# Fitting a minibinder to an ATP-binding protein from Bacillota

How do you grip a surface that is both oily and charged? That was the problem posed by our target, an ATP-binding protein from Bacillota, whose largely helical site set phenylalanines and leucines among acidic and basic side chains. Burying hydrocarbon is generally favorable, but taking a charge out of water is costly unless it finds a partner.

Here was the target: MMICEVDDFRALKAALERMCAALERDAVPENAVFDCKLVASELLSNALRYGGGHAAFAAEKQGGEVVIRVRCANNFRPPDRVECSAVDAECGRGLFLVDALSASRTYSEEDGICVIVRIF

And here was the starting minibinder, 65 residues long: MTLEQRAVKRYYQREYEKLGYIPDIMQLVIDVYRKHFGHLTNDNISEEELNKLASELIELVEEEQ

Backbone model:
Amino acid sequence: MMICEVDDFRALKAALERMCAALERDAVPENAVFDCKLVASELLSNALRYGGGHAAFAAEKQGGEVVIRVRCANNFRPPDRVECSAVDAECGRGLFLVDALSASRTYSEEDGICVIVRIF
Amino acid sequence: MTLEQRAVKRYYQREYEKLGYIPDIMQLVIDVYRKHFGHLTNDNISEEELNKLASELIELVEEEQ
């Protein structure tokens, strides 16, 4: 399991590199690692821009899935609607790609955002 | 995946190969795509056509930067 704190773009970039290295050590296929990279990049960017400028970030392979967790400083709640054709909040624009790359996305006030990316 | 989702992912695959990192410009990329290609309705274009579309998207995003 990889865990870190992200509070600026440099830390975001380093966190993604750490996640990818951890997933590669766990033999996650290269295409799934890239999908996780895009998902995590968007979630962390939203946390920096809209979530209070700080995020707790974790990623871990669990069987046939990668579990990605992002908890924002201000309990940022992502929009439930990620509509391709609707006027979107700025923080939700990239979530339609996140949702396309993931098996699920959930939110709780206690645990933050959790995204499941299937490896297979 | 919609054509937009396919094109934006291909954009980042190619930019990552070039840059070595994911640039924090998702909003711009999506805005540029929708301005220039939002009228396209066929989600099932060939890989060759997708690569051409991604190349055009890359050029247009660079012009907006």

All structures and binding effects here were model predictions, and experiments might tell another story. At each step, a script swapped one or two binder residues in the working design, meaning the best design up to that point.

## Asp24Gly

Introducing Asp24Gly brought a decline in predicted binding. This loop aspartate had rested against the target's Phe9, hydrogen-bonded to its Ser45 and formed a salt bridge with its Arg49. Glycine kept only a backbone hydrogen bond to that arginine. The binder's Met26 gained contact with the target's Gly94, but that apparently could not make up for the missing side chain, and aspartate stayed.

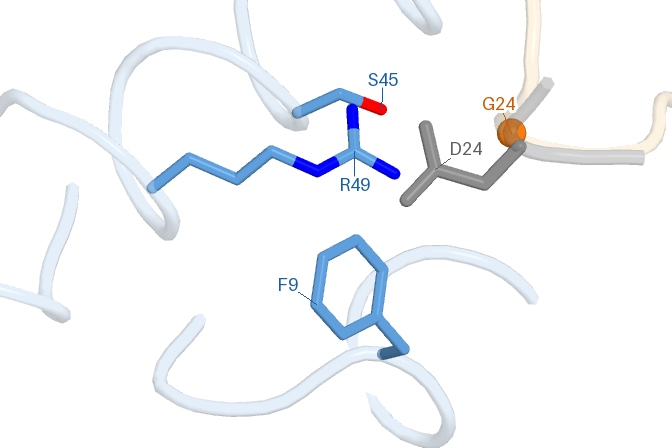
Asp24Gly, with the old side chain in gray, the new residue in orange and the target's Phe9, Ser45 and Arg49 in blue. Only one of the repeated predictions is pictured each time, with dashes for its possible hydrogen bonds; only those that persist from model to model count as bonds in the text.

## Ile30Tyr

The prediction for Ile30Tyr suggested poorer binding, and the swap was dropped. From the binder's second helix, isoleucine and tyrosine both lay against the target's Arg93 and Phe96, so the contacts did not explain the loss. Perhaps the larger, flat ring fitted the space less comfortably.

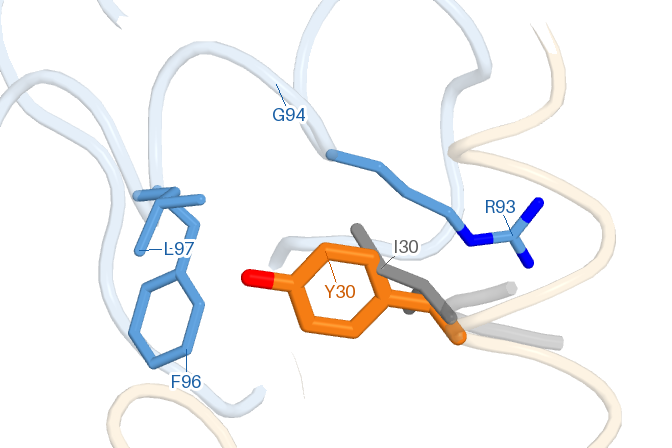
Ile30Tyr beside the target's Arg93, Gly94, Phe96 and Leu97.

## Gln5Phe

With Gln5Phe, modelled engagement with the target likely faded. Glutamine, in the first helix, had touched the target's Phe96, Leu97 and Ala100 while hydrogen-bonding to the Phe96 backbone. Phenylalanine reached the target's Leu101 but let go of Phe96 entirely. Even among oily neighbors, an amide that satisfied a backbone group seemed worth more than extra hydrocarbon, and glutamine remained.

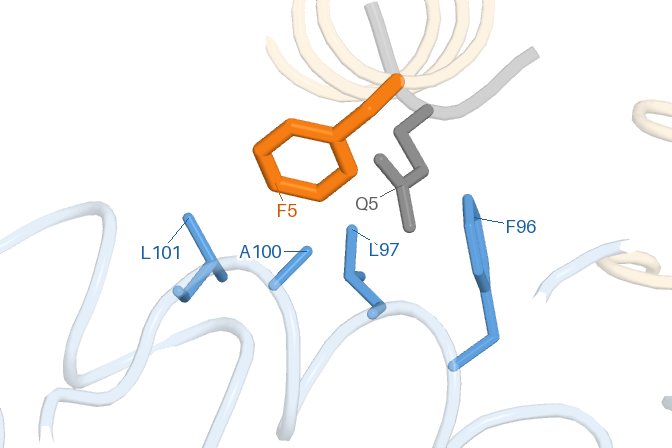
Gln5Phe among the target's Phe96, Leu97, Ala100 and Leu101.

## Tyr16Ala + Asp31Glu

Set against the working design, Tyr16Ala + Asp31Glu was about equal in predicted binding, and it was not kept. The first-helix tyrosine had leaned on the target's Phe34 and Lys37 and hydrogen-bonded to that lysine. Alanine merely grazed Phe34, and the binder's Ile22 lost touch with the same ring. In the second helix, glutamate preserved the salt bridge to the target's Arg93 and added packing. Either the tyrosine contributed little, or the swaps offset each other.

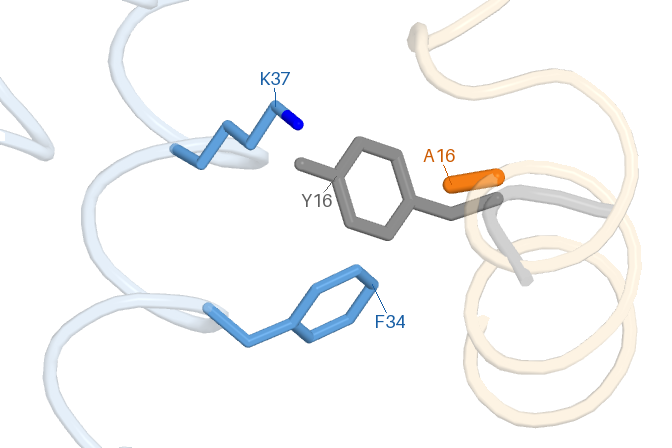
Tyr16Ala opposite the target's Phe34 and Lys37.

## Ile22Leu

Ile22Leu left us with a stronger predicted binder, which became the working design. From the loop between the first two helices, isoleucine had contacted the target's Phe34, Lys37, Leu38 and Ser41. Leucine kept all but the serine, so no new partner explained the gain. Moving the branch one carbon outward may have suited this largely hydrocarbon surface better.

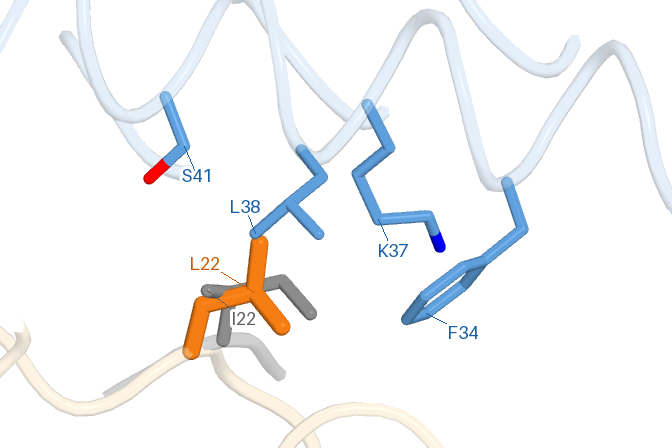
Ile22Leu with the target's Phe34, Lys37, Leu38 and Ser41.

## Asp31Glu

On its own, Asp31Glu was much the same as the working design in computed binding. Both acids paired with the target's Arg93, and the longer one also lay against it, while the binder's Asp24 regained a backbone hydrogen bond to the target's Arg49. The exact reach of the carboxylate seemed to matter little, and aspartate stayed.

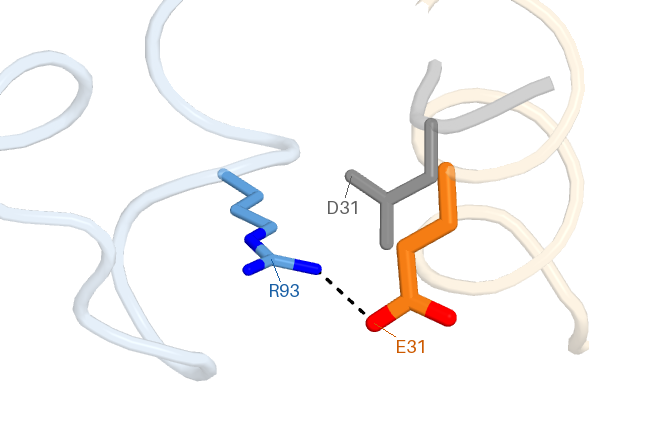
Asp31Glu next to the target's Arg93.

## Gln27Gly + Phe37Leu

Introducing Gln27Gly + Phe37Leu improved predicted binding, and both second-helix swaps were carried forward. Glutamine had rested on the target's Arg93, which glycine only brushed, and neither residue at binder position 37 had lasting contact with the target. The binder's Met26 traded the target's Glu42 for Gly94. Losing a side chain might have let the helix settle differently, but neither swap was tested alone, so neither could claim the credit.

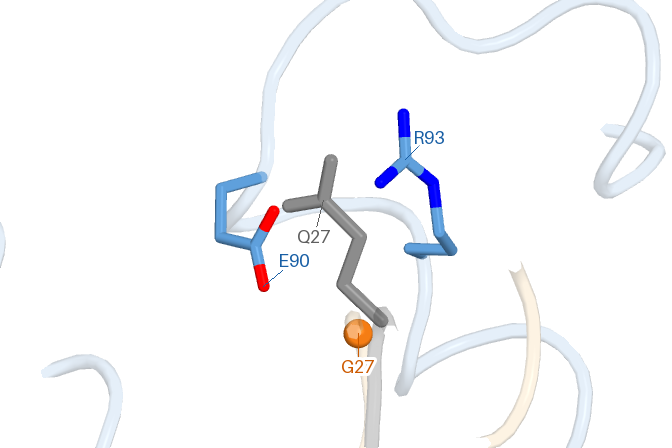
Gln27Gly near the target's Glu90 and Arg93.

## Ser46Pro

The prediction for Ser46Pro suggested essentially unchanged binding, so serine remained. This loop position made no sustained contact with the target before or after, which may be why a rigid proline was tolerated. The binder's Met26 slipped off the target's Gly94 at no evident cost.

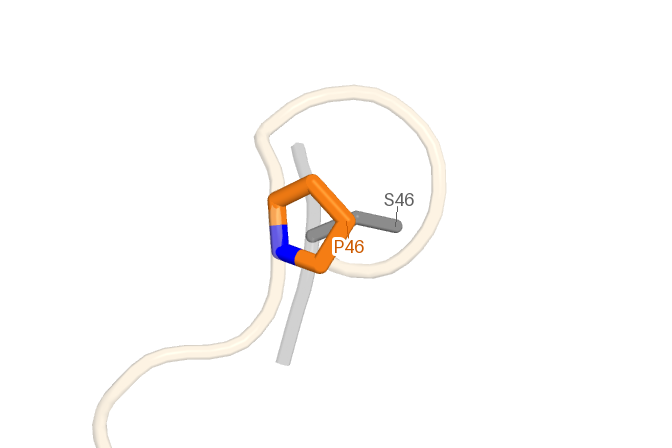
Ser46Pro, with no target residue near enough to be drawn.

## Lys9Leu + Tyr12Met

With Lys9Leu + Tyr12Met, modelled engagement likely fell sharply, and this first-helix pair was discarded. Leucine kept lysine's contact with the target's Leu101 and added its Phe34, but surrendered the salt bridge to its Asp35. Methionine, like tyrosine, met the target's Leu38.

Farther away, the binder's Met26 picked up the target's Leu38 and Glu42, but the binder's loop lost contacts: Tyr21 with the target's Lys13, and Asp24 with the target's Phe9 and Ser45. The broken charge pair and the loosened loop were both plausible causes.

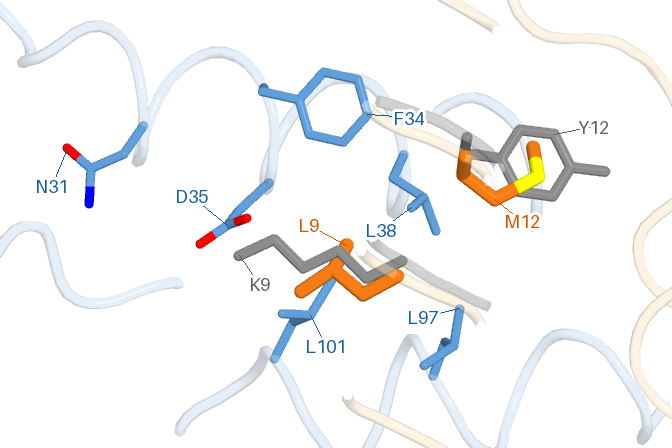
Lys9Leu + Tyr12Met facing the target's Phe34, Asp35, Leu38 and Leu101.

## Tyr12Leu + Gly27Asp

Compared with the working design, Tyr12Leu + Gly27Asp was inferior in predicted binding and was set aside. Aspartate gained a salt bridge to the target's Arg93 and a hydrogen bond to that residue's backbone, and leucine still touched the target's Leu38. Yet the binder's Asp24 again lost the target's Phe9 and Ser45. Both steps that replaced Tyr12 shared this loss, hinting that its ring helped position the binder's loop, though neither isolated it.

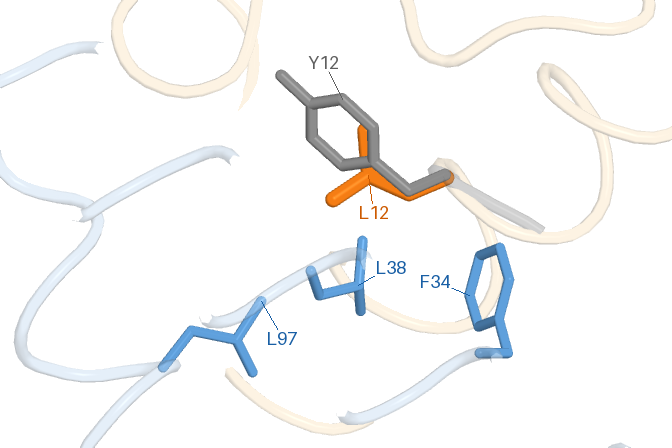
Tyr12Leu alongside the target's Phe34, Leu38 and Leu97.

## Gln13Met + Tyr21Gln

Gln13Met + Tyr21Gln left a weaker predicted binder and went no further. In the first helix, methionine met the target's Phe34 as glutamine had. In the loop, tyrosine's packing against the target's Lys13 gave way to a hydrogen bond. Such a bond competes with water and may have been a poor trade, although the methionine could also have been responsible.

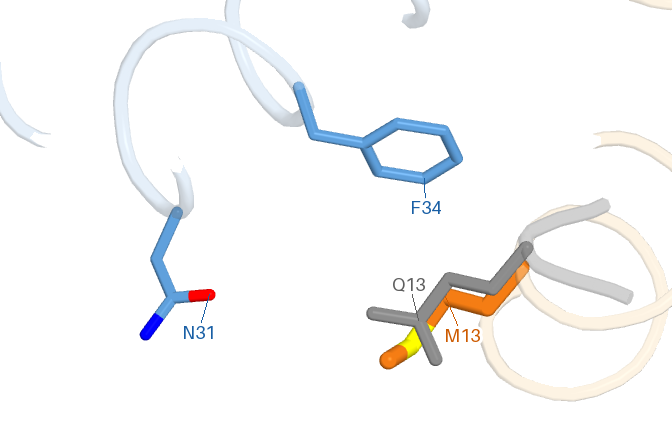
Gln13Met beside the target's Asn31 and Phe34.

## Asp24Phe + Ile30Thr

The Asp24Phe + Ile30Thr variant was predicted to bind far more weakly than the working design, and it was rejected. Phenylalanine lay against the target's Phe9 and Leu12 and made a backbone hydrogen bond to its Arg49, but the salt bridge to that arginine and the bond to the target's Ser45 were gone. The smaller, more polar threonine scarcely reached the target's Arg93, where isoleucine had packed. Either loss, or both, could have mattered.

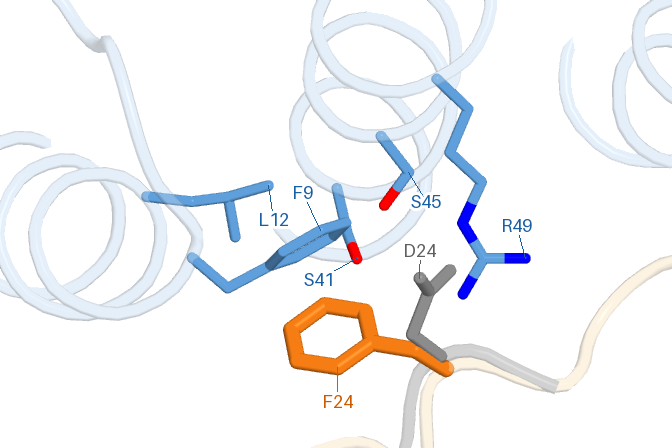
Asp24Phe among the target's Phe9, Leu12, Ser45 and Arg49.

## Leu22Glu

Introducing Leu22Glu produced a steep decline in predicted binding, so leucine stayed. The variant could not be placed reliably on the target, leaving no new contacts to read. Leucine had nestled against the target's Phe34, Lys37 and Leu38, and burying a carboxylate there was probably too costly, even with a lysine nearby.

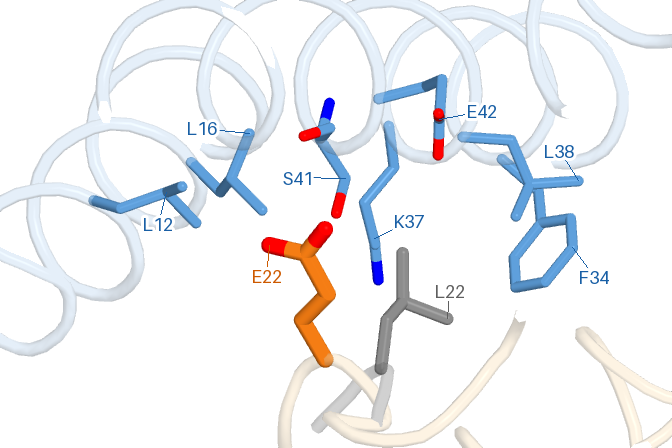
Leu22Glu laid onto the earlier design's pose, near the target's Phe34, Lys37, Leu38 and Glu42.

## Met1Ile + Tyr16Leu

The prediction for Met1Ile + Tyr16Leu suggested much poorer binding, and neither swap was kept. The binder's terminal methionine had touched the target's Ala100 and Leu101, and its tyrosine had engaged the target's Phe34 and Lys37. No trustworthy bound arrangement emerged for the variant. Alanine had been tolerated at position 16 in an earlier pair, so losing the ring seemed an insufficient explanation; leucine's shape and the terminal swap both remained suspects.

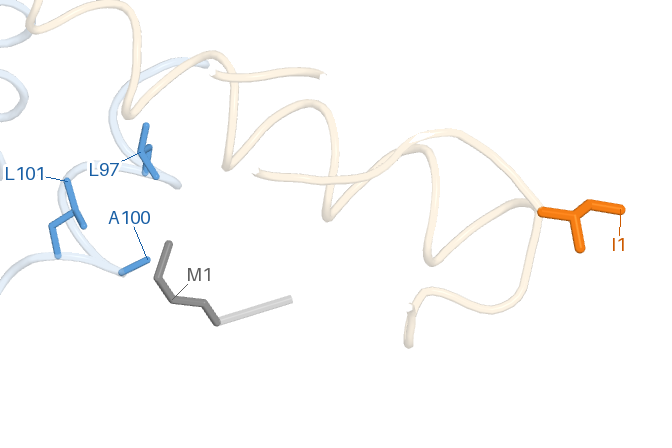
Met1Ile overlaid on the earlier design's pose, with the target's Leu97, Ala100 and Leu101.

## Val8Ile

With Val8Ile, modelled engagement likely intensified, and this became the working design. Valine, in the first helix, had just brushed the target's Leu97, while isoleucine lightly touched its Phe96 as well. The extra carbon may have filled a small oily gap. The gain came even though the binder's Arg34 now sat near the target's similarly charged Arg93.

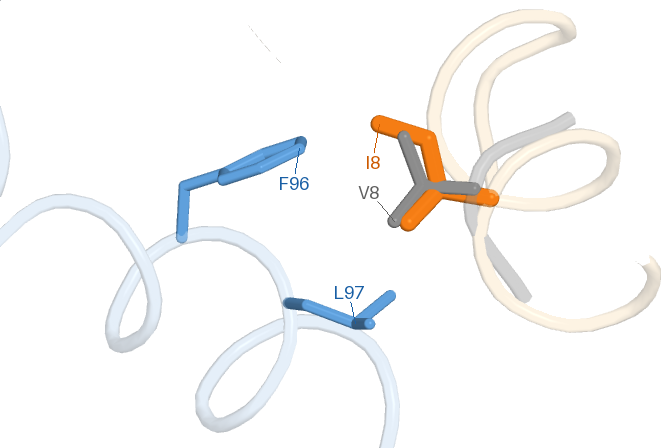
Val8Ile facing the target's Phe96 and Leu97.

## Ile8Leu

Set against the working design, Ile8Leu was inferior in computed binding, and isoleucine remained. Leucine pressed more fully on the target's Phe96 and Leu97, but the binder's Gln5 lost its own contact with Leu97. Closer packing at one position seemed to come at a neighbor's expense.

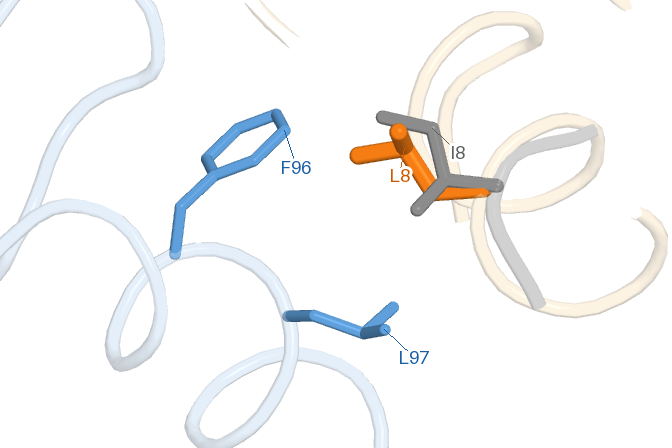
Ile8Leu facing the target's Phe96 and Leu97.

## Ile30Val

Ile30Val left a weaker predicted binder and was dropped. Shorter by one carbon, valine held on to the target's Phe96 but no longer reached its Arg93. The binder's Arg34 also moved away from that arginine, yet any relief from repulsion apparently failed to repay the lost packing.

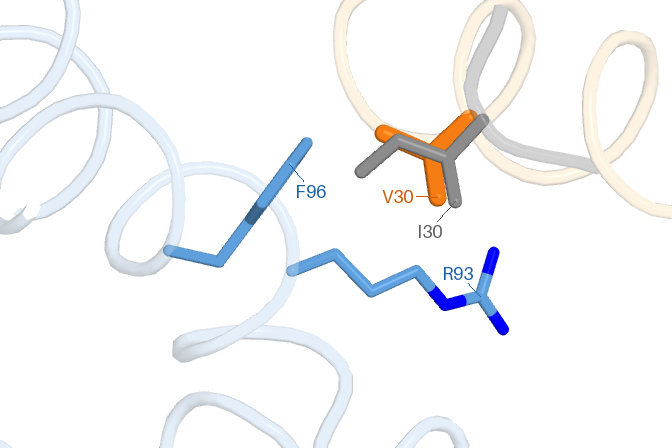
Ile30Val beside the target's Arg93 and Phe96.

## Tyr16Gln

The Tyr16Gln variant was about level with the working design in predicted binding, so tyrosine stayed. Glutamine reproduced both the packing against the target's Phe34 and Lys37 and the hydrogen bond to that lysine. Meanwhile the binder's Lys9 reached the target's Phe34, and the binder's Arg34 drew back from the target's Arg93. An aromatic ring seemed optional here.

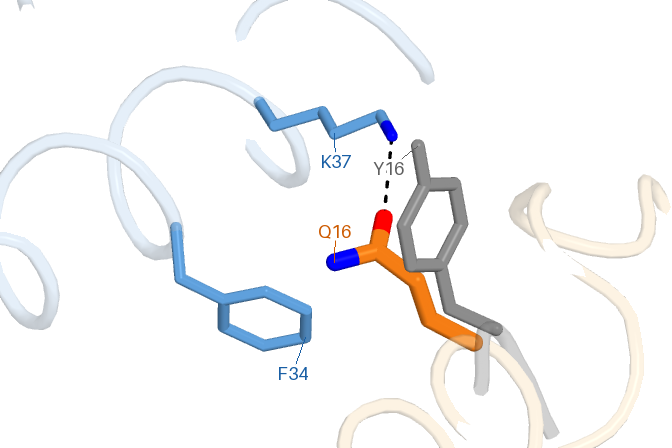
Tyr16Gln opposite the target's Phe34 and Lys37.

## Val8Ile + Ile22Leu + Gln27Gly + Phe37Leu

The best design overall carried these four swaps. It was predicted to bind far better than the starting design, with a confidently modelled interface.

Its sequence was: MTLEQRAIKRYYQREYEKLGYLPDIMGLVIDVYRKHLGHLTNDNISEEELNKLASELIELVEEEQ

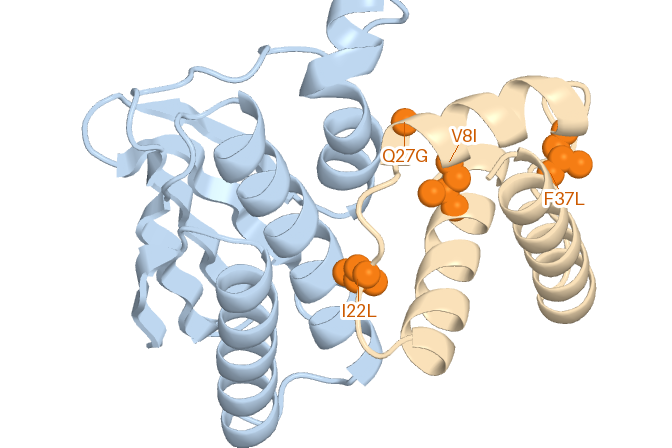
The final complex, with the target in pale blue, the binder in pale orange and the side chains changed from the start as orange spheres.

So what did this target want from a binder? The predictions favored closely fitted hydrocarbon: Leu22 against the target's Phe34, Lys37 and Leu38, Ile8 at the edge of its Phe96 and Leu97, and Ile30 across its Arg93 and Phe96. Even isomers were not interchangeable at binder positions 8 and 22.

They also favored keeping polar groups that had partners, notably Gln5 at the target's Phe96 backbone and Asp24 at its Arg49. Support for the binder's Lys9, paired with the target's Asp35, came only from double swaps, as did support for its Met1, Tyr12, Gln13, Tyr21, Gly27 and Leu37. Binder position 31 accepted either acid, and position 16 accepted glutamine as readily as tyrosine.

The predictions argued against putting an acid at binder position 22, enlarging or trimming Ile30, and trading a partnered polar side chain for an oily one. Added contacts alone were no guarantee of better predicted binding.